A minibinder against the bacteriophage T5 Orf172 DNA-binding domain-containing protein

The target was the bacteriophage T5 Orf172 DNA-binding domain-containing protein from Stephanstirmvirinae.

Target sequence: MWELSVYRRQITYRVKKEVEGKGYVWVDWITKPSSIGKFKYLCLVHGEQIGSARHLLSLGQGCPQCAGHNQQQLYINIVKDNDIIVALKFGISKDSDRRLNGQNSRNLFFMERICLYDFSTVKQCKAAERAIKKKLKTGILTERELKDGYTETVSVSDLENLQKIITQYGGKLVYSKEM

Starting minibinder: MSDRDEELFDRLFALMSEEAEGTDLTAEEFGFKFDQLLIRALAGDYSEAELRRMVREAVREGEAERRARLRRAQ

A model of the two together, with the target as the first chain:
């Protein structure tokens, strides 16, 4: 009939199926198997996680770090004074398209996206940004020229050096266009 | 999970197994309704009489849902 062992096997199958359907690796329960239990799983990007069966089944919740991954993008924009490219602007953003639109509304120079990179972790993305600031001459524009982000600017001639640093830190190109 | 939560789990499972005895509910249908019942019972502070009523409702709802599924499959 409705034996406890049958219930625990069925809830395990159901939870495991949802975990694996999201691309995670099931590890095991850390409580007794139930719809209110907690379990361990592996996010292939962010490592070992503890999940709640209640929140997984009712809300579809997965890895909390995957939910915040938008802060893992590093962009490169050209900075234009009319039709003349005067600099490259780099930076990190949760939503790089929203960031670009906001910056264009505040600045006299117009910016256009030319490259976008994803990173597996926020730590890698921030490390890449720090490495750019350490290895390249930055801040080639003044605040008067570019009110928001003038310190994260480099010469157009540094494009290849910029991209090399980004990829050395694990950046994966997801968008590009020619200048 | 607290000892209280596990005690409530065990009590509801026993009550619902008794109430569902003799029904045609599959183990999957029973489990689905039991999970809903458990979450609801943990969210409130219910007397024994209220829990028994909730169990009866859960079984009746499971049976009604099963009948509806069987009609659609025809």

All structures and outcomes described here are computed predictions, and none has been checked by experiment.

1. Against the starting design, F13W with F32L was predicted to give a better binder. In the binder's first helix, W13 lay against target W2, E3, L4 and Y7, as the phenylalanine had. Position 32, in the second helix, only grazed target R14 with either side chain. The larger indole probably covered its mostly hydrophobic patch more fully, although the two substitutions were not tested apart. This mutant became the reference, the design on which the next was built.

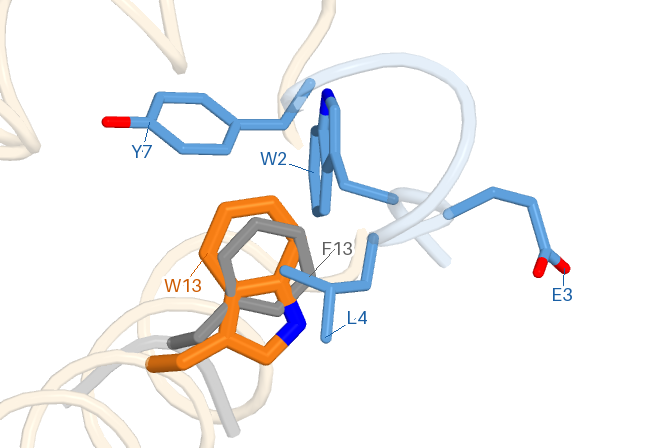
F13W beside target W2, E3, L4 and Y7, with the old side chain in gray, the new one in orange and target residues in blue. In every panel, a dashed line is a polar contact in that particular model; the text goes by what most predictions agree on, which may be fewer bonds.

2. The predicted outcome for F9N with F30L, relative to the reference, was a large loss. Binder F9 had nestled among target L4, Y7, R8 and S34, and F30 had rested on target W2. The mutant could not be placed reliably on the target, so its contacts were unknown. A small polar amide would be a poor substitute for a packed ring, but the loss of either phenylalanine might have been responsible. Neither substitution was kept.

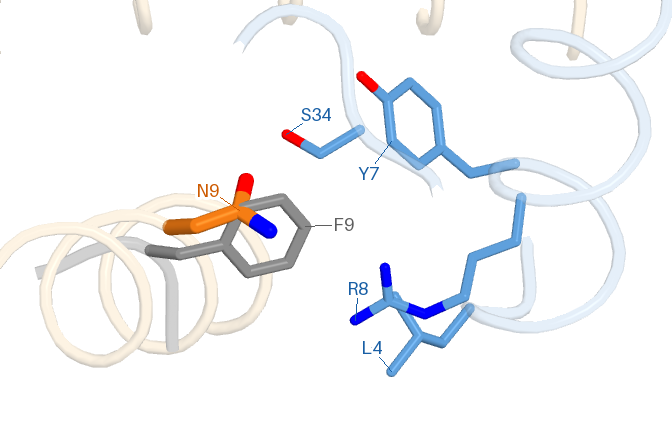
F9N with target L4, Y7, R8 and S34.

3. D24E with I39M yielded a binder expected to grip the target more firmly than the reference did. Loop position 24 made no lasting contact before or after. Binder I39 had leaned on target R54, whereas M39 also reached S35 and I36, and a hydrogen bond appeared between the backbone of binder L25 and target W2. The reach of the flexible methionine offered the simplest explanation, though a loop adjustment by E24 could have contributed. Both were carried forward.

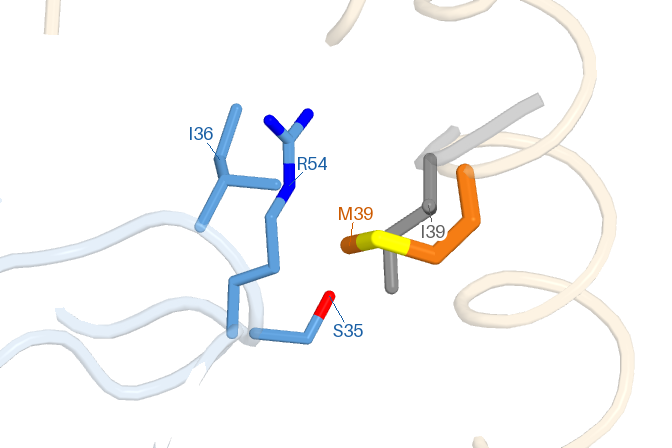
I39M with target S35, I36 and R54.

4. In the F34Y, L42M mutant, modelled binding was greatly diminished. Both second-helix positions kept their partners, 34 against target Y7 and 42 against target I36. Elsewhere, however, hydrogen bonds were lost from the binder's L25 backbone to target W2 and from binder D35 to target S35. The added hydroxyl or the longer methionine may have nudged the helix out of its seat. The reference stayed as it was.

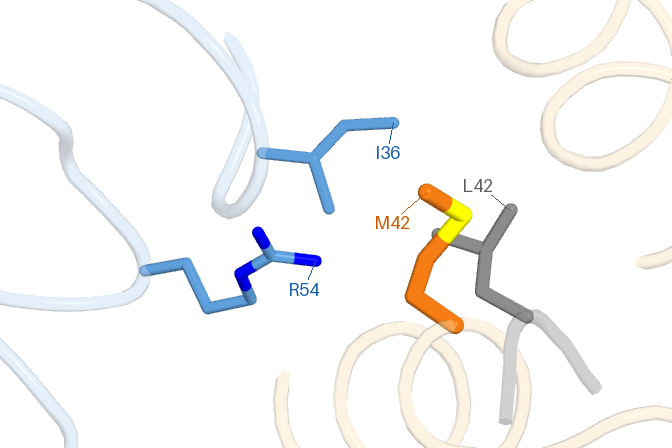
L42M with target I36 and R54.

5. The mutant carrying D5E and L42V behaved in the prediction as an improved binder. Binder D5 had only brushed target I36, but the longer E5 settled against it, and V42 held the contact that leucine had made with the same residue. The binder's backbone gained hydrogen bonds from A27 to target Q10 and from D35 to target S35, while the earlier D35 bond to that serine and the L25 bond to target W2 were absent. This suggested a small reseating around target I36, and the pair entered the reference.

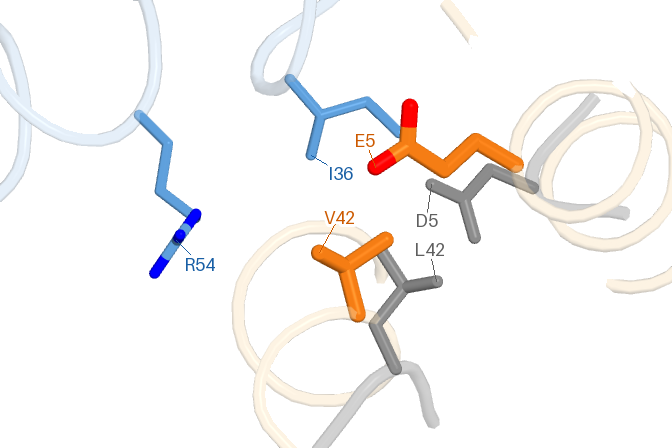
L42V and D5E with target I36 and R54.

6. F30Y with D35T made for a much worse predicted binder, with no dependable placement on the target. Binder D35 had formed a salt bridge with target R14, a hydrogen bond to Y7 and a backbone hydrogen bond to S35. Threonine, neutral and branched, could hardly reproduce that network. The tyrosine also added a hydroxyl to the ring that had lain against target W2, so the blame could not be assigned to one site. Both were discarded.

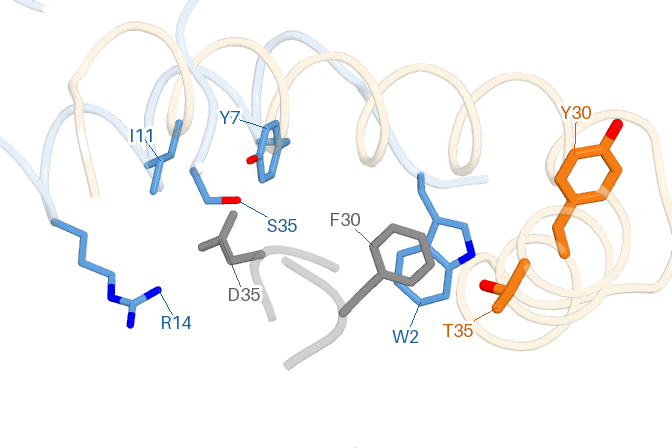
D35T and F30Y, with the mutant laid onto the earlier design's pose, beside target W2, Y7, I11, R14 and S35.

7. Against the reference, L32M with L38T was predicted to leave binding about unchanged. Binder M32 lay along target R14 as leucine had. T38 exchanged leucine's packing against target I36 for a hydrogen bond to target S35, and binder E5 also lost its hold on that isoleucine. The new polar bond may have roughly paid for the lost packing. The reference was retained.

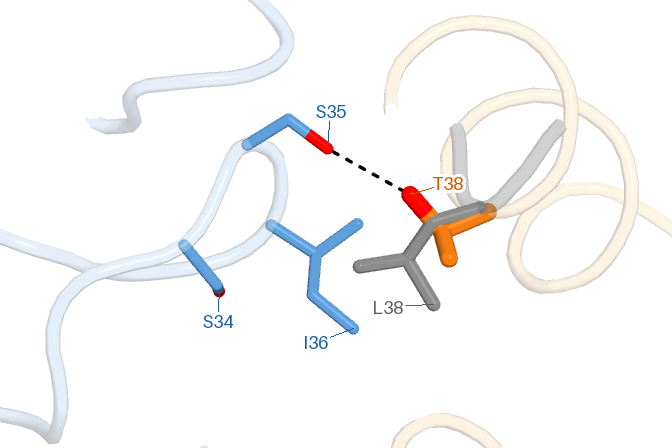
L38T with target S34, S35 and I36.

8. For M1K, E21R, F34L and L38I together, the computed outcome was a heavy loss. Binder M1 had covered target T31 and I36, whereas lysine found no stable partner. Position 21 stayed at the fringe of target W2, L34 still met target Y7, and I38 still met target I36, but the backbone bond from binder A27 to target Q10 disappeared. Losing the methionine's nonpolar contact and the aromatic ring at 34 were both plausible causes. None of the four was adopted.

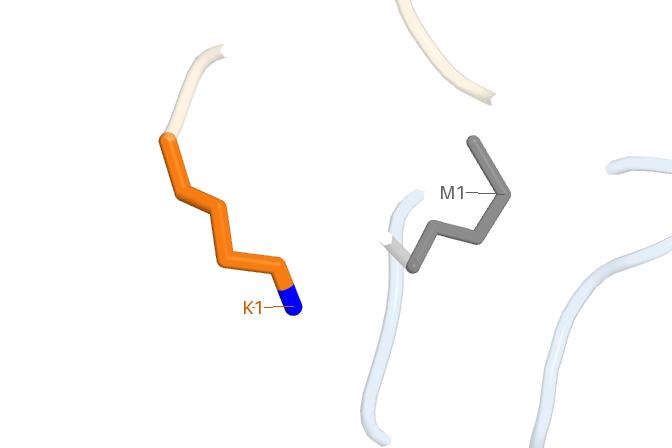
M1K, with the old binder laid onto the new pose and no target residue near enough to be drawn.

9. F9L, E21D, F34W and A43D yielded a binder predicted to hold the target far less firmly. Where binder F9 had engaged target L4, Y7, R8 and S34, leucine reached only L4. W34 remained against target Y7, D21 remained marginal, and D43 gained a salt bridge to target R54. Binder D35 regained a hydrogen bond to target S35, but E5, A27 and L32 lost their respective contacts with target I36, Q10 and R14. The new polar bonds apparently could not offset thinner packing at 9 or possible crowding at 34, and the mutant was dropped.

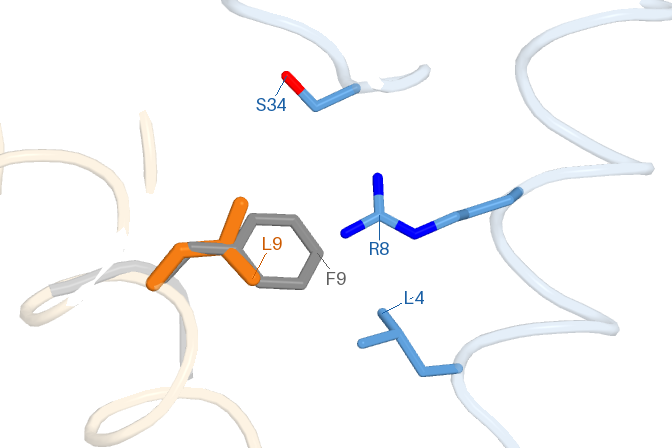
F9L, with the old binder laid onto the new pose, beside target L4, R8 and S34.

10. With A27E, M39L, V42A and A73R, predicted binding was diminished. Binder E27 kept the backbone bond to target Q10, and added packing against W2 and V6 and a hydrogen bond to the backbone of E3. L39 still met target S35 and R54, A42 still met target I36, and position 73, in the third helix, stayed out of contact. These contacts did not explain the loss, although alanine may have covered the isoleucine less well than valine. The reference stood.

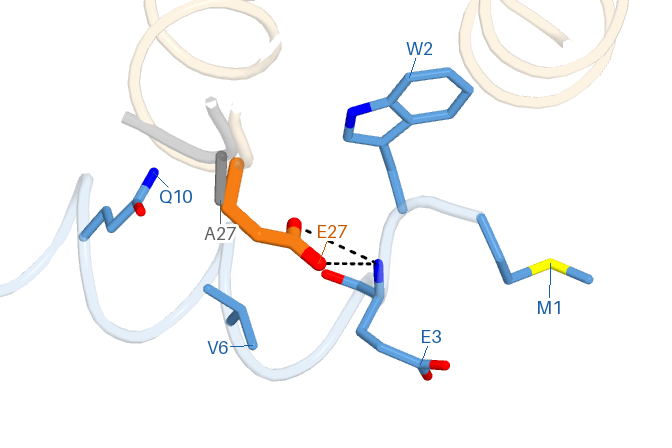
A27E with target M1, W2, E3, V6 and Q10.

11. The D35E, A43P mutant was modelled as a compromised binder. E35 preserved the salt bridge to target R14 and the backbone bond to S35, but left target Y7, hydrogen bond included, for I11 and L57. Binder L32 also came away from target R14. Charge alone therefore seemed insufficient at 35, with aspartate's shorter reach better suited to the tyrosine. However, proline at 43, which skimmed target R54 as alanine had, could equally have strained the second helix. Neither was retained.

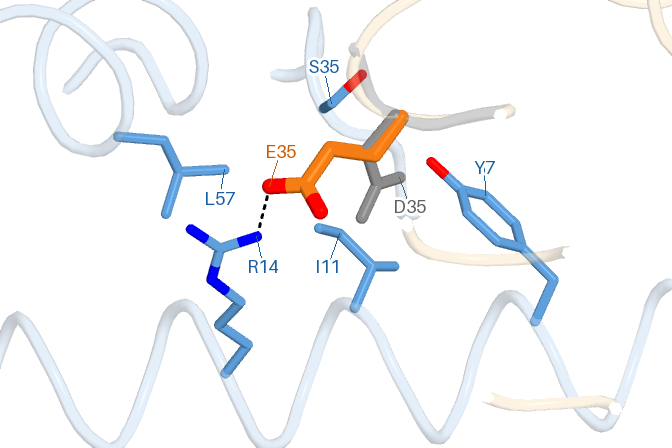
D35E with target Y7, I11, R14, S35 and L57.

12. A27P, K33A, Q36E and R40K made for a better binder in the prediction. P27 gave up the backbone bond to target Q10 and sat lightly by W2, V6 and Q10. Binder Q36 had lacked a steady partner, but E36 formed a salt bridge with target R14, while positions 33 and 40 remained out of contact. A second carboxylate at that arginine probably helped, and proline may have steadied the start of the second helix, though neither effect was isolated. All four passed into the reference.

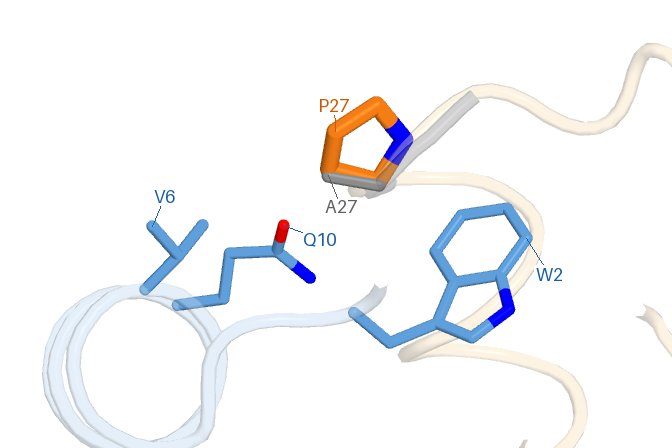
A27P with target W2, V6 and Q10.

13. Against this reference, E28V with L38E was predicted to give a poorer binder. Binder E28 had made a backbone hydrogen bond to target Q10, which valine merely brushed. E38 stayed against target I36 and added hydrogen bonds to S34 and S35, yet the bridge from binder E36 to target R14 and the contact of M39 with target L57 were lost. Those losses, perhaps with the cost of partly burying a charge, seemed to outweigh the new bonds. The pair was set aside.

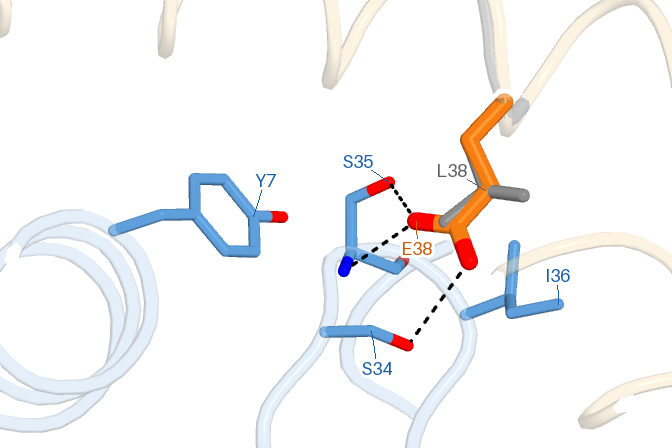
L38E, with the old binder laid onto the new pose, beside target Y7, S34, S35 and I36.

14. The modelled outcome for E5L, A20S, L32D and L38Y was a large loss. Binder L5 still met target I36, and Y38 lay against S34 and I36. S20 loosened alanine's contact with target W2, although binder P27 closed in on that ring. D32 lost leucine's contact with target R14, the E36 salt bridge broke, and binder M39 and V42 parted from target L57 and R54, respectively. Another acid near D35 and E36 may have upset their arrangement, or the bulky tyrosine may have lifted the helix. The reference was unchanged.

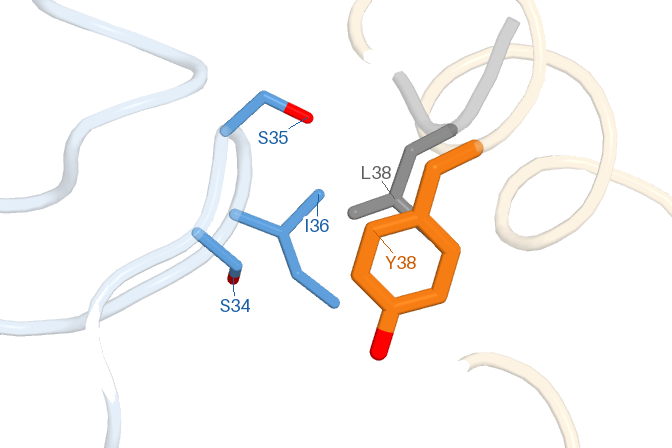
L38Y with target S34, S35 and I36.

15. W13Y, E21S, T26V and G31Y yielded a binder expected to grip much less firmly. Y13 kept target L4 and Y7 and bonded to the backbone of W2, but lacked tryptophan's packing against W2 and E3. Loop positions 21 and 26 stayed peripheral. Y31 pressed against target W2, V6, Y7 and Q10 and bonded to the backbone of E3, where glycine had scarcely made contact. Binder E6 gained packing against target K32, while the E28 bond to target Q10 and the E36 bridge to target R14 vanished. The ring at 31 may have acted as a wedge, compounding the loss of the indole. Nothing was carried forward.

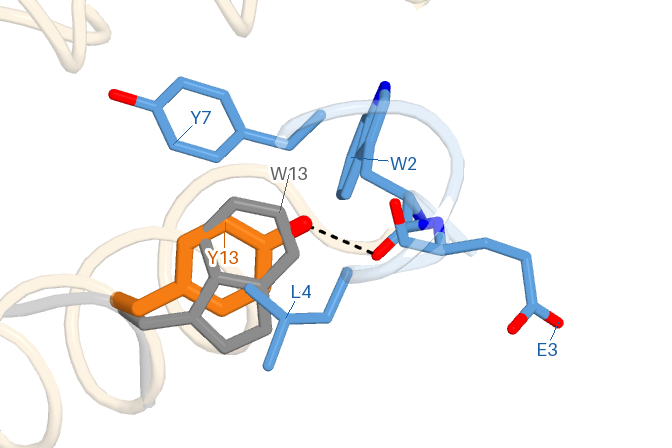
W13Y with target W2, E3, L4 and Y7.

16. In the E28H, M39Q mutant, computed binding was sharply diminished. H28 lost the backbone bond to target Q10. Q39 stayed against target S35 and R54 and bonded to the serine's backbone, but no longer reached L57, and the bridge from binder E36 to target R14 broke again. An amide probably suited the target's leucine less well than methionine had, though the histidine might have shared the blame. The reference was kept.

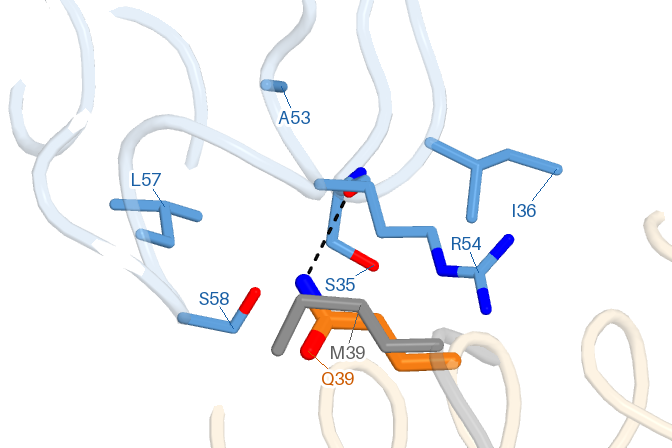
M39Q with target S35, I36, A53, R54, L57 and S58.

The best design was therefore mutant 12, which was predicted to bind far better than the start. It carried D5E, F13W, D24E, A27P, F32L, K33A, Q36E, I39M, R40K and L42V.

Final sequence: MSDREEELFDRLWALMSEEAEGTELTPEEFGLAFDELLMKAVAGDYSEAELRRMVREAVREGEAERRARLRRAQ

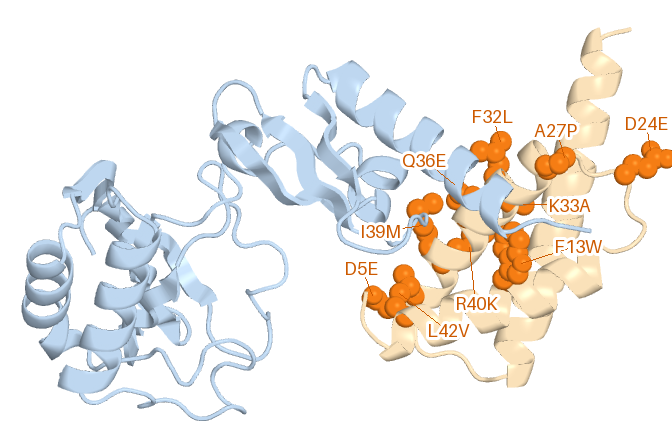
The final complex, with the target in pale blue, the binder in pale orange and side chains that differ from the start as orange spheres.

Since every mutant combined substitutions, the preferences at individual positions remained inferences. Over target W2, L4 and Y7, the predictions favored an aromatic face made of binder F9, W13, F30 and F34, edged by A20 and L25. At target R14 they favored aspartate at 35, which also bonded to target Y7, supported by glutamate at 36 and leucine or methionine at 32. Binder E28 supplied a backbone bond to target Q10. Around target I36 they favored moderately sized packing groups from binder M1, E5, L38 and V42, with threonine tolerated at 38, and a flexible, nonpolar M39 reaching target R54 and L57. They disfavored mutants that shrank the rings at 9 or 13, replaced phenylalanine at 30 or 34, altered E28 or D35, put bulky rings at 31 or 38, or made 39 polar. Added hydrogen bonds and salt bridges did not improve predicted binding when they came at the expense of this aromatic packing or the network around target R14.